A lysine flanked by two prolines sits in a loop of catechol 2,3-dioxygenase from Pseudomonadota, offering a binder both a positive charge and a nonpolar ridge. Beside it, two tyrosines rise from a strand. Here we follow an 86-residue helical minibinder as it is edited against this site.

The target sequence: MSAISHITLGTNDIERAGKFYDEVLGLLGFDRLPKPPGKPPAYEKDGMPTIYIYPPEDGRPATWGNGTHIAFIADTRETVKAFHASALRLGGSCAGEPGPRPHYGENYYAAYIRDPDGNKLQAVCYSVTDQAHEPEE

The starting binder: GLVEEAERYFLLIYDDLEAAEKAFELVRRLRVSSERERAFEEALDELLAYAAQGPTELEFDVFWTAAYRELRAIREAHRRNVRRAQ

Predicted complex (target, then binder):
């Protein structure tokens, strides 16, 4: 069990967030919890904190903390690329193109996005690529 | 079967807290494991105790998720028992 019980991300639109995270977290192996219709979405993966996507309790607009993000481990570089592409298609924005980040490590391959509410997310693959010559793109 | 019906009543807890008793009753009839039955009951008791105090929707969902994990573990154990009996 993780030392972190759960993580909450703020949203201004739970339906839009559900459509976004169903695919984006689904690519990372998370499953949506089977809650009744109209409830804020939540996602889990065995051994990981539950991720809840909620409107703020005080009723004010959801905001995003400057300087924060969540980095998820992706099994393959292809998953990192799919994470980024799906996020852009589903109404998010680019915060860093898929690619190697050699200053962080030899095999470090990452992409960064913002969801439609501005929350920053990253997918990172640490695994050795099957490419023999140069990074993709 | 009994596990699917227990899951259905478990979802109804969002609308009717009395559904928790039905869900637990159905789980006991599966006879999967006393340890897992106790874990599910304990998680349901915490959920119901929270619900009696007042509502933050997130806190309800946190307790609901803990109980759901115990129910899912029971479902998995039940499915293993059914396969072994075949």
């Amino acid at each position: 069990m993780s030392a972190i019980s759960h993580i909450t991300l703020g949203t201004n639109d739970i339906e839009r967030a559900g459509k976004f995270y169903d695919e984006v977290l689904g690519l990372l192996g998370f499953d949506r919890l089977p809650k009744p219709p109209g409830k804020p979405p939540a996602y889990e993966k065995d051994g990981m904190p539950t991720i809840y996507i909620y409107p703020p309790e005080d009723g004010r607009p959801a905001t995003w903390g400057n300087g924060t993000h969540i980095a998820f481990i992706a099994d393959t570089r292809e998953t990192v690329k799919a994470f980024h592409a799906s996020a852009l298609r589903l109404g998010g924005s680019c915060a860093g193109e898929p690619g190697p980040r050699p200053h962080y490590g030899e095999n470090y391959y990452a992409a960064y996005i913002r969801d439609p509410d501005g929350n920053k997310l990253q997918a990172v693959c640490y695994s050795v690529t099957d490419q023999a010559h140069e990074p993709e793109e | 079967g009994l596990v699917e019906e227990a899951e259905r009543y478990f979802l109804l807890i969002y609308d009717d807290l009395e559904a928790a008793e039905k869900a637990f009753e159905l789980v006991r009839r599966l006879r999967v494991s006393s340890e897992r039955e106790r874990a599910f009951e304990e998680a349901l008791d915490e959920l119901l105790a929270y619900a009696a105090q007042g509502p933050t929707e997130l806190e309800f969902d946190v307790f609901w998720t803990a109980a759901y994990r115990e129910l899912r573990a029971i479902r998995e154990a039940h499915r293993r028992n059914v396969r072994r009996a075949q």

Every structure and every change in binding below comes from computer prediction, with nothing measured in the lab.

At the start, the binder's fourth helix does most of the touching. Its D61 forms a salt bridge with that lysine, target K35, its E57, L58, V62 and T65 line up along target Y52 and Y54, and its R69 and R72 pair with target E44. Each step modifies the parent sequence, meaning the best design so far.

## Step 1: Y14Q

Once Y14Q is introduced in the first helix, the predicted interaction strengthens. The tyrosine lies against target K35, P36 and K39, while glutamine touches only P36. However, binder L11 now reaches target P34, and binder D15 pairs with target K39, so the slimmer side chain may let its neighbors settle closer. The replacement is kept.

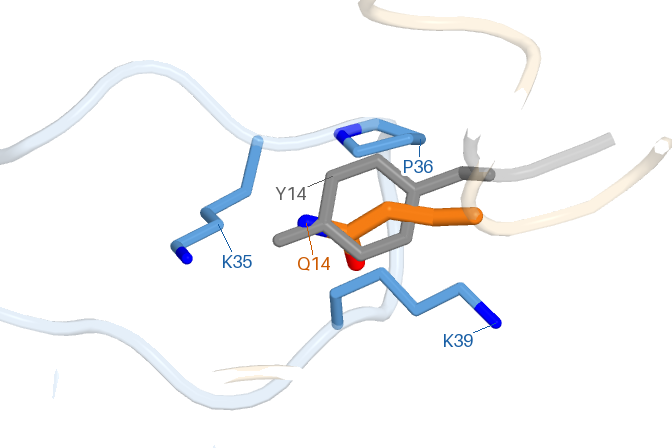
Y14Q beside target K35, P36 and K39, with the old side chain gray, the new one orange and the target's residues blue. Dashes in these pictures mark polar contacts in a single prediction; a bond that most other predictions lack is treated as absent in the text.

## Step 2: L12A, Q14W and W64Y

The L12A, Q14W, W64Y variant is predicted to bind better. Tryptophan at 14 spreads across target K35, P36 and K39, a plausible match for proline rings and lysine stalks. On the fourth helix, position 64 trades packing against target P34 and K35 for a hydrogen bond to the P34 backbone. Position 12 makes no lasting contact, and target K39 switches its salt bridge from binder D15 to binder E57. All three replacements carry forward, with no way to divide the credit.

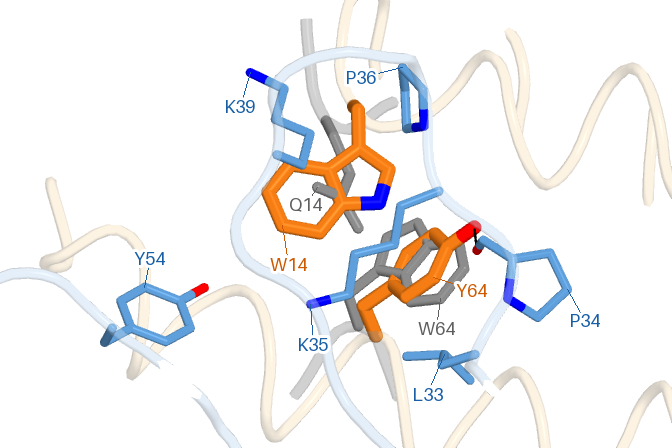
Q14W and W64Y near target P34, K35, P36 and K39.

## Step 3: E57Q, D61P and Y64R

Together, E57Q, D61P and Y64R leave the binder with a far weaker predicted hold. No reliable bound arrangement emerges. In the parent sequence, these fourth-helix positions supply salt bridges to target K39 and K35 and the hydrogen bond to target P34. Removing two acids near lysines could hurt, as could putting proline in a helix. The variant is dropped.

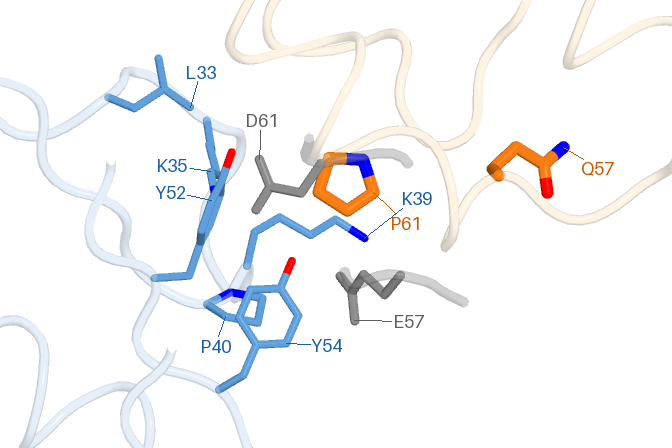
D61P and E57Q, laid onto the earlier design's pose, near target K35, K39, Y52 and Y54.

## Step 4: T56P

With T56P in a binder loop, the modelled interaction is essentially unaltered. Proline rests against target E57 much as threonine does, suggesting that the hydroxyl adds little. The parent sequence stays.

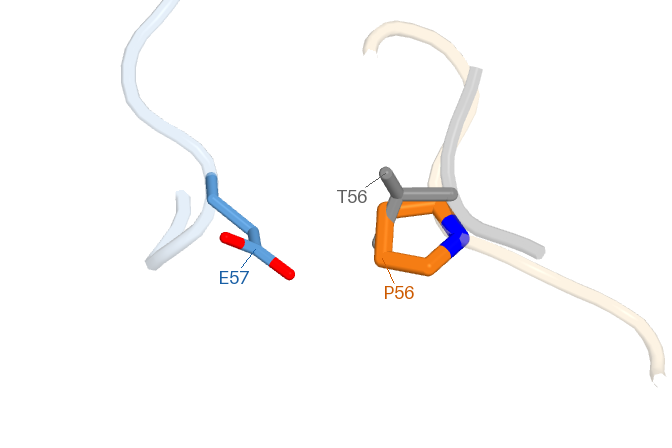
T56P next to target E57.

## Step 5: L11I

The L11I variant is expected to bind better, and it becomes the parent sequence. Both first-helix side chains touch target P34, K35 and P36. Elsewhere, binder D61 gains a backbone hydrogen bond with target Y52, while binder E57 loses its salt bridge to target K39. Isoleucine branches closer to the backbone, which may seat the helices more comfortably.

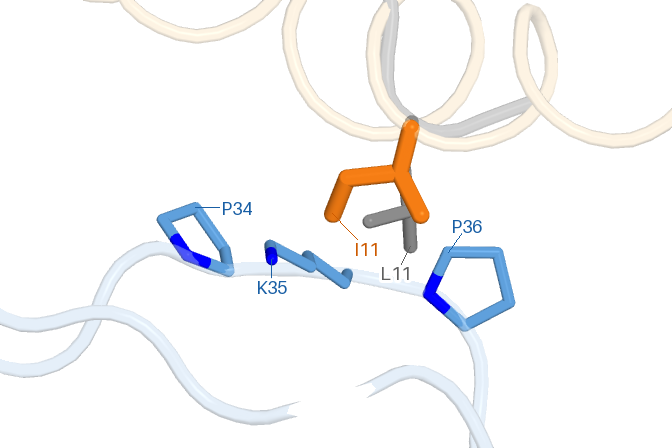
L11I against target P34, K35 and P36.

## Step 6: W14Y, D61Y and Y68M

Combining W14Y, D61Y and Y68M leaves predicted binding far weaker, with no trustworthy placement on the target. In the parent sequence, which stays, W14 and Y68 cover the target's loop, and D61 links target K35, Y52 and Y54. A bulky, neutral tyrosine cannot reproduce that salt bridge, making D61Y a suspect, though it is not tested alone.

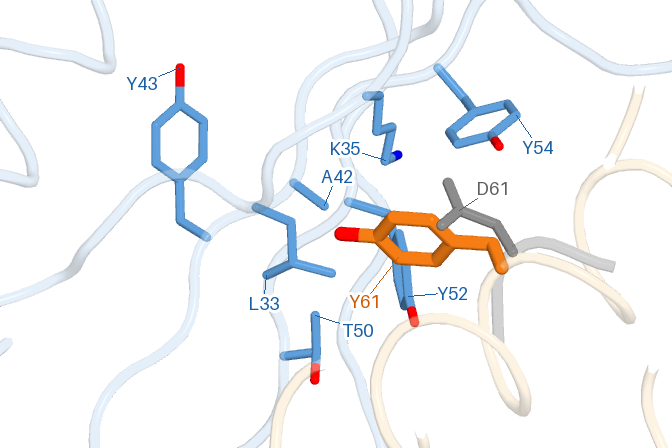
D61Y, laid onto the earlier design's pose, near target K35, Y52 and Y54.

## Step 7: W14Y

Once W14Y is introduced alone, the computed interaction weakens. Tyrosine still touches target K35, P36 and K39, and binder D15 regains its salt bridge to K39. Yet packing disappears between binder D61 and target Y54, and between binder T65 and target L33. Tyrosine has now trailed both glutamine and tryptophan, suggesting a problem of fit more than size. W14 stays.

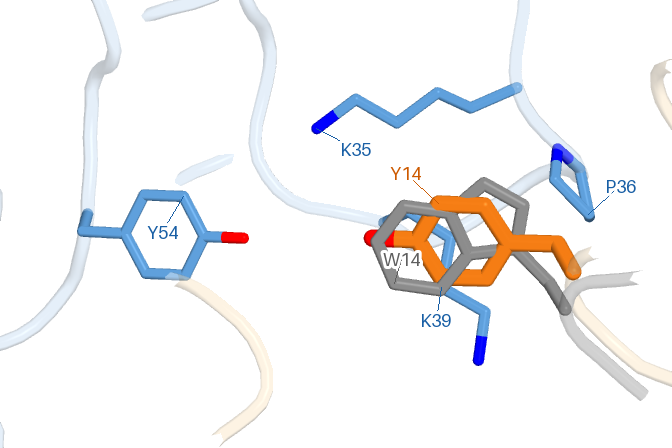
W14Y with target K35, P36, K39 and Y54.

## Step 8: E57Y, T65I and Y68F

The E57Y, T65I, Y68F variant binds far worse in the prediction and is discarded. Along the fourth helix, position 57 loses its backbone hydrogen bond with target Y54. Isoleucine at 65 keeps target L33 but gives up E44, T50 and the hydrogen bond to Y52. Phenylalanine at 68 still meets target L33 and P34. The lost polar contacts are a plausible cause.

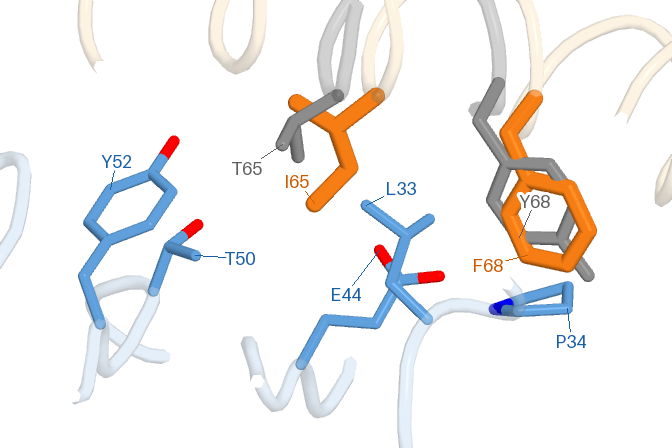
T65I and Y68F among target L33, P34, E44, T50 and Y52.

## Step 9: L30M

L30M is expected to leave the binder holding about as tightly. Neither side chain at this second-helix position engages the target, and leucine is retained.

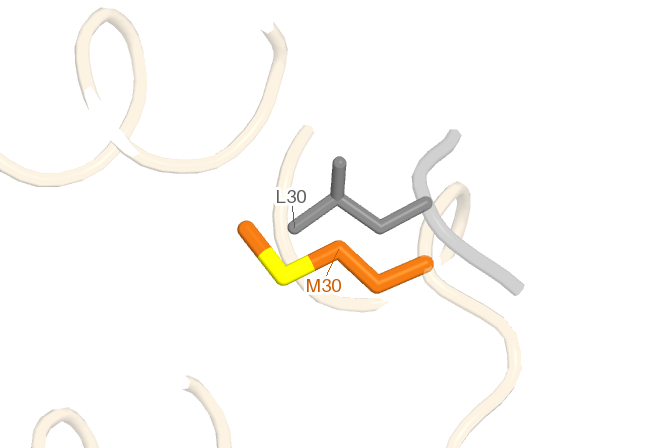
L30M, with no target residue close enough to draw.

## Step 10: E57Y, L58V and D61E

Once E57Y, L58V and D61E enter the fourth helix, the predicted interaction weakens sharply. Position 57 loses target P40 and its backbone hydrogen bond with Y54, and the shorter valine no longer reaches target Y52. Glutamate at 61 preserves the salt bridge to target K35 but loses the backbone hydrogen bond with Y52. Binder R69 and R72 pick up target M48 and D31, respectively, perhaps reflecting a shifted helix. None of these replacements is kept.

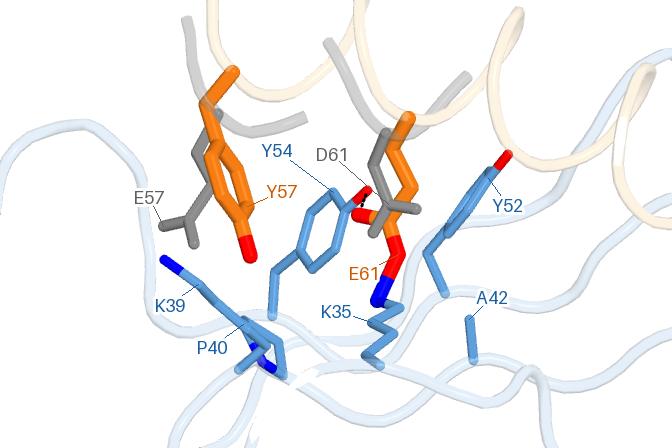
D61E and E57Y near target K35, P40, Y52 and Y54.

## Step 11: T56S

The T56S variant is modelled as binding about equally well. The smaller serine only grazes target E57, so this loop contact seems to matter little. Threonine stays.

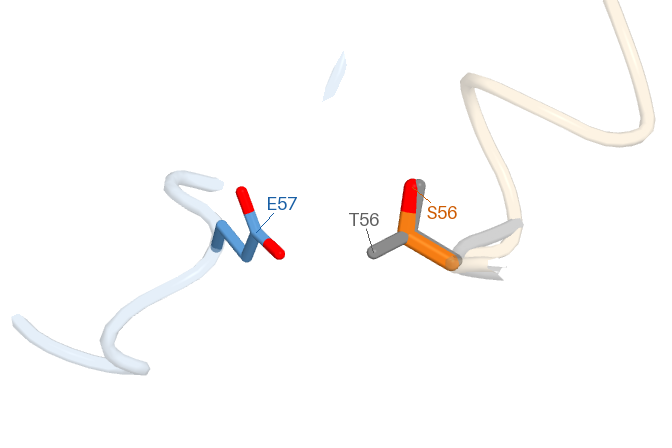
T56S beside target E57.

## Step 12: R79E

R79E leaves predicted binding about as tight as before. It reverses a charge farther along the fourth helix, where neither residue holds on to the target, and it is not adopted.

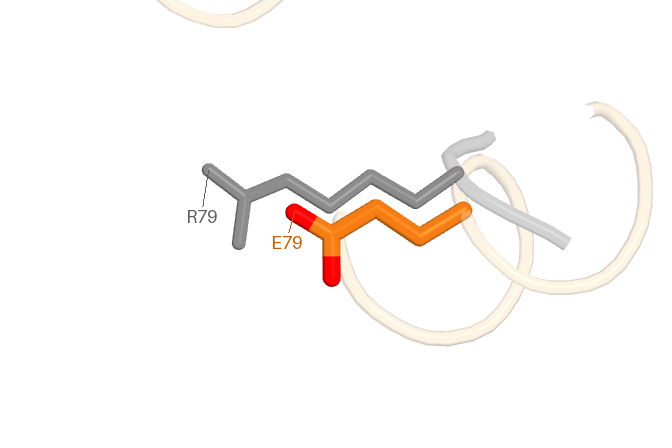
R79E, with no target residue within drawing range.

## Step 13: V3A, E37L and A49E

With V3A, E37L and A49E in place, the computed interaction is much the same. These first- and third-helix positions lack stable target contacts before and after. The parent sequence stands.

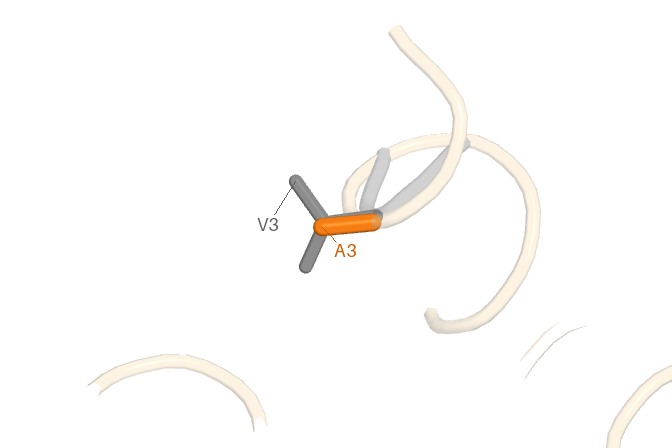
V3A, with no target residue near enough to show.

## Step 14: E18S

The E18S variant is predicted to bind about equally and is set aside. It removes a second-helix charge that has no regular partner on the target, and serine finds none either.

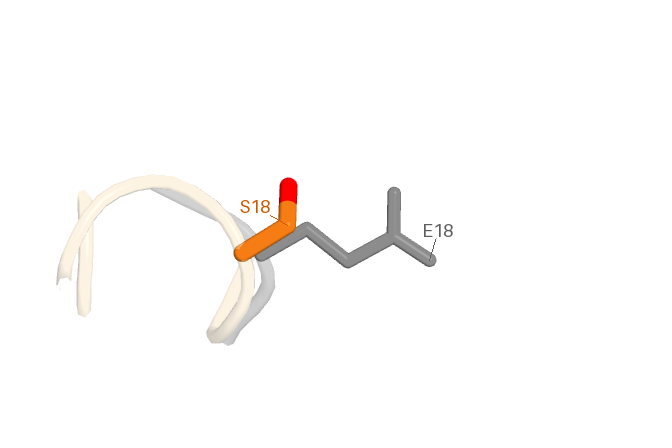
E18S, with no target residue close enough to appear.

## Step 15: T56K, E57V and L58W

T56K, E57V and L58W leave the binder with a looser expected grip. Lysine loses the loop's contact with target E57, valine only brushes target Y54, and tryptophan makes neither of leucine's contacts with target Y52 and Y54. This end of the fourth helix appears to disengage, despite the larger side chain at 58. The parent sequence stays.

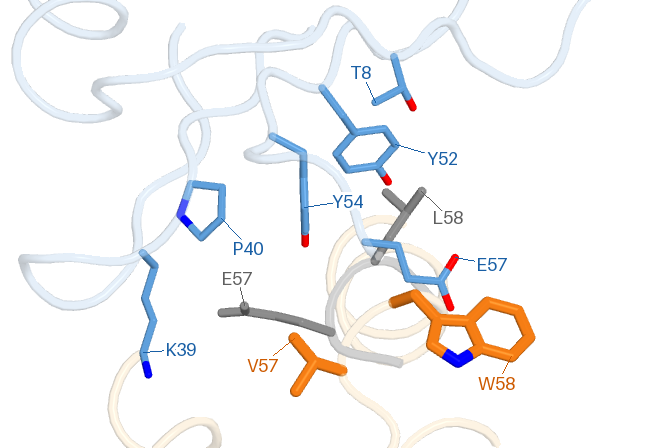
L58W and E57V near target P40, Y52, Y54 and E57.

## Step 16: G1S

Once G1S is introduced, the predicted interaction persists about unchanged. The binder's first residue stays out of the interface either way, and glycine is retained.

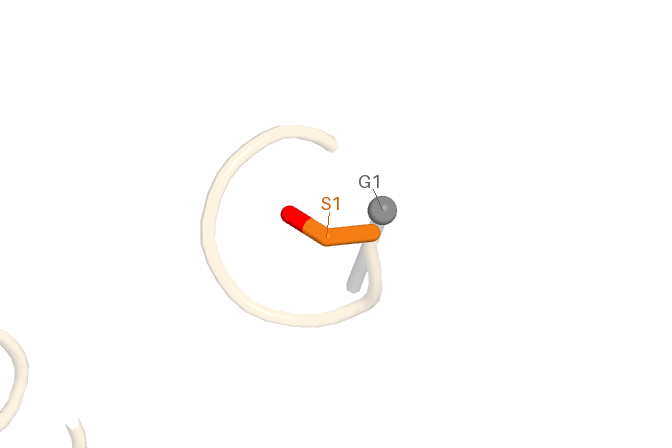
G1S, with no target residue near enough to draw.

## Step 17: I11Y

The I11Y variant is predicted to bind far worse and is dropped. Isoleucine spans target P34, K35 and P36, whereas tyrosine touches only P34. Binder T65 also loses target E44. The long, flat ring may not fit a spot that accommodates both leucine and isoleucine.

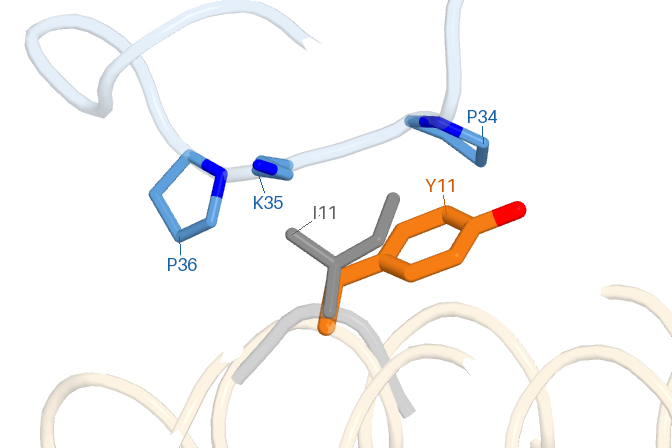
I11Y beside target P34, K35 and P36.

## What this target wants

The best design comes from step 5. It carries L11I, L12A, Y14W and W64Y relative to the start, and its predicted binding is far better, with a confidently modelled interface.

The final sequence: GLVEEAERYFIAIWDDLEAAEKAFELVRRLRVSSERERAFEEALDELLAYAAQGPTELEFDVFYTAAYRELRAIREAHRRNVRRAQ

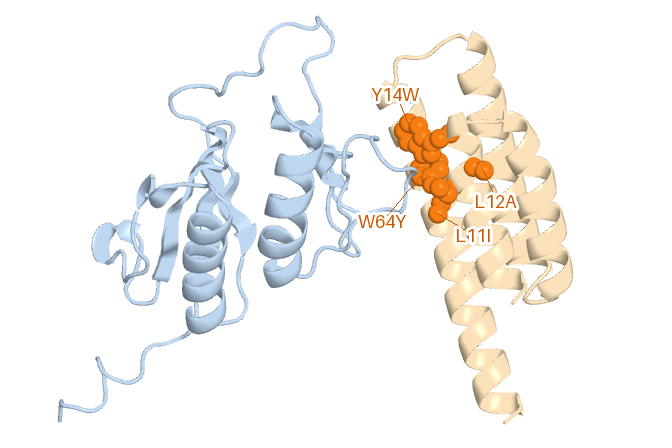
The whole final complex, with the target pale blue, the binder pale orange and side chains that differ from the start as orange spheres.

Against the target's P34 to K39 loop, the predictions favor a compact, branched isoleucine at binder position 11 and a broad tryptophan at 14. Tyrosine is disfavored at both, as single replacements show.

On the binder's fourth helix, the evidence comes from grouped replacements and is less certain. The favored arrangement centers on a short acid, D61, linking target K35, Y52 and Y54. Binder E57 and the aliphatic L58 rest on the tyrosine patch, T65 and Y64 supply hydrogen bonds, and the ring of Y68 covers target L33 and P34. Binder V62 against target Y52, and R69 and R72 opposite target E44, complete the interface but are never varied.

Every combination that alters binder E57 or D61 lowers predicted binding, so the predictions favor preserving that stretch and avoiding proline or bulky rings within it. Replacements confined to binder position 56 or to positions outside the interface make little predicted difference.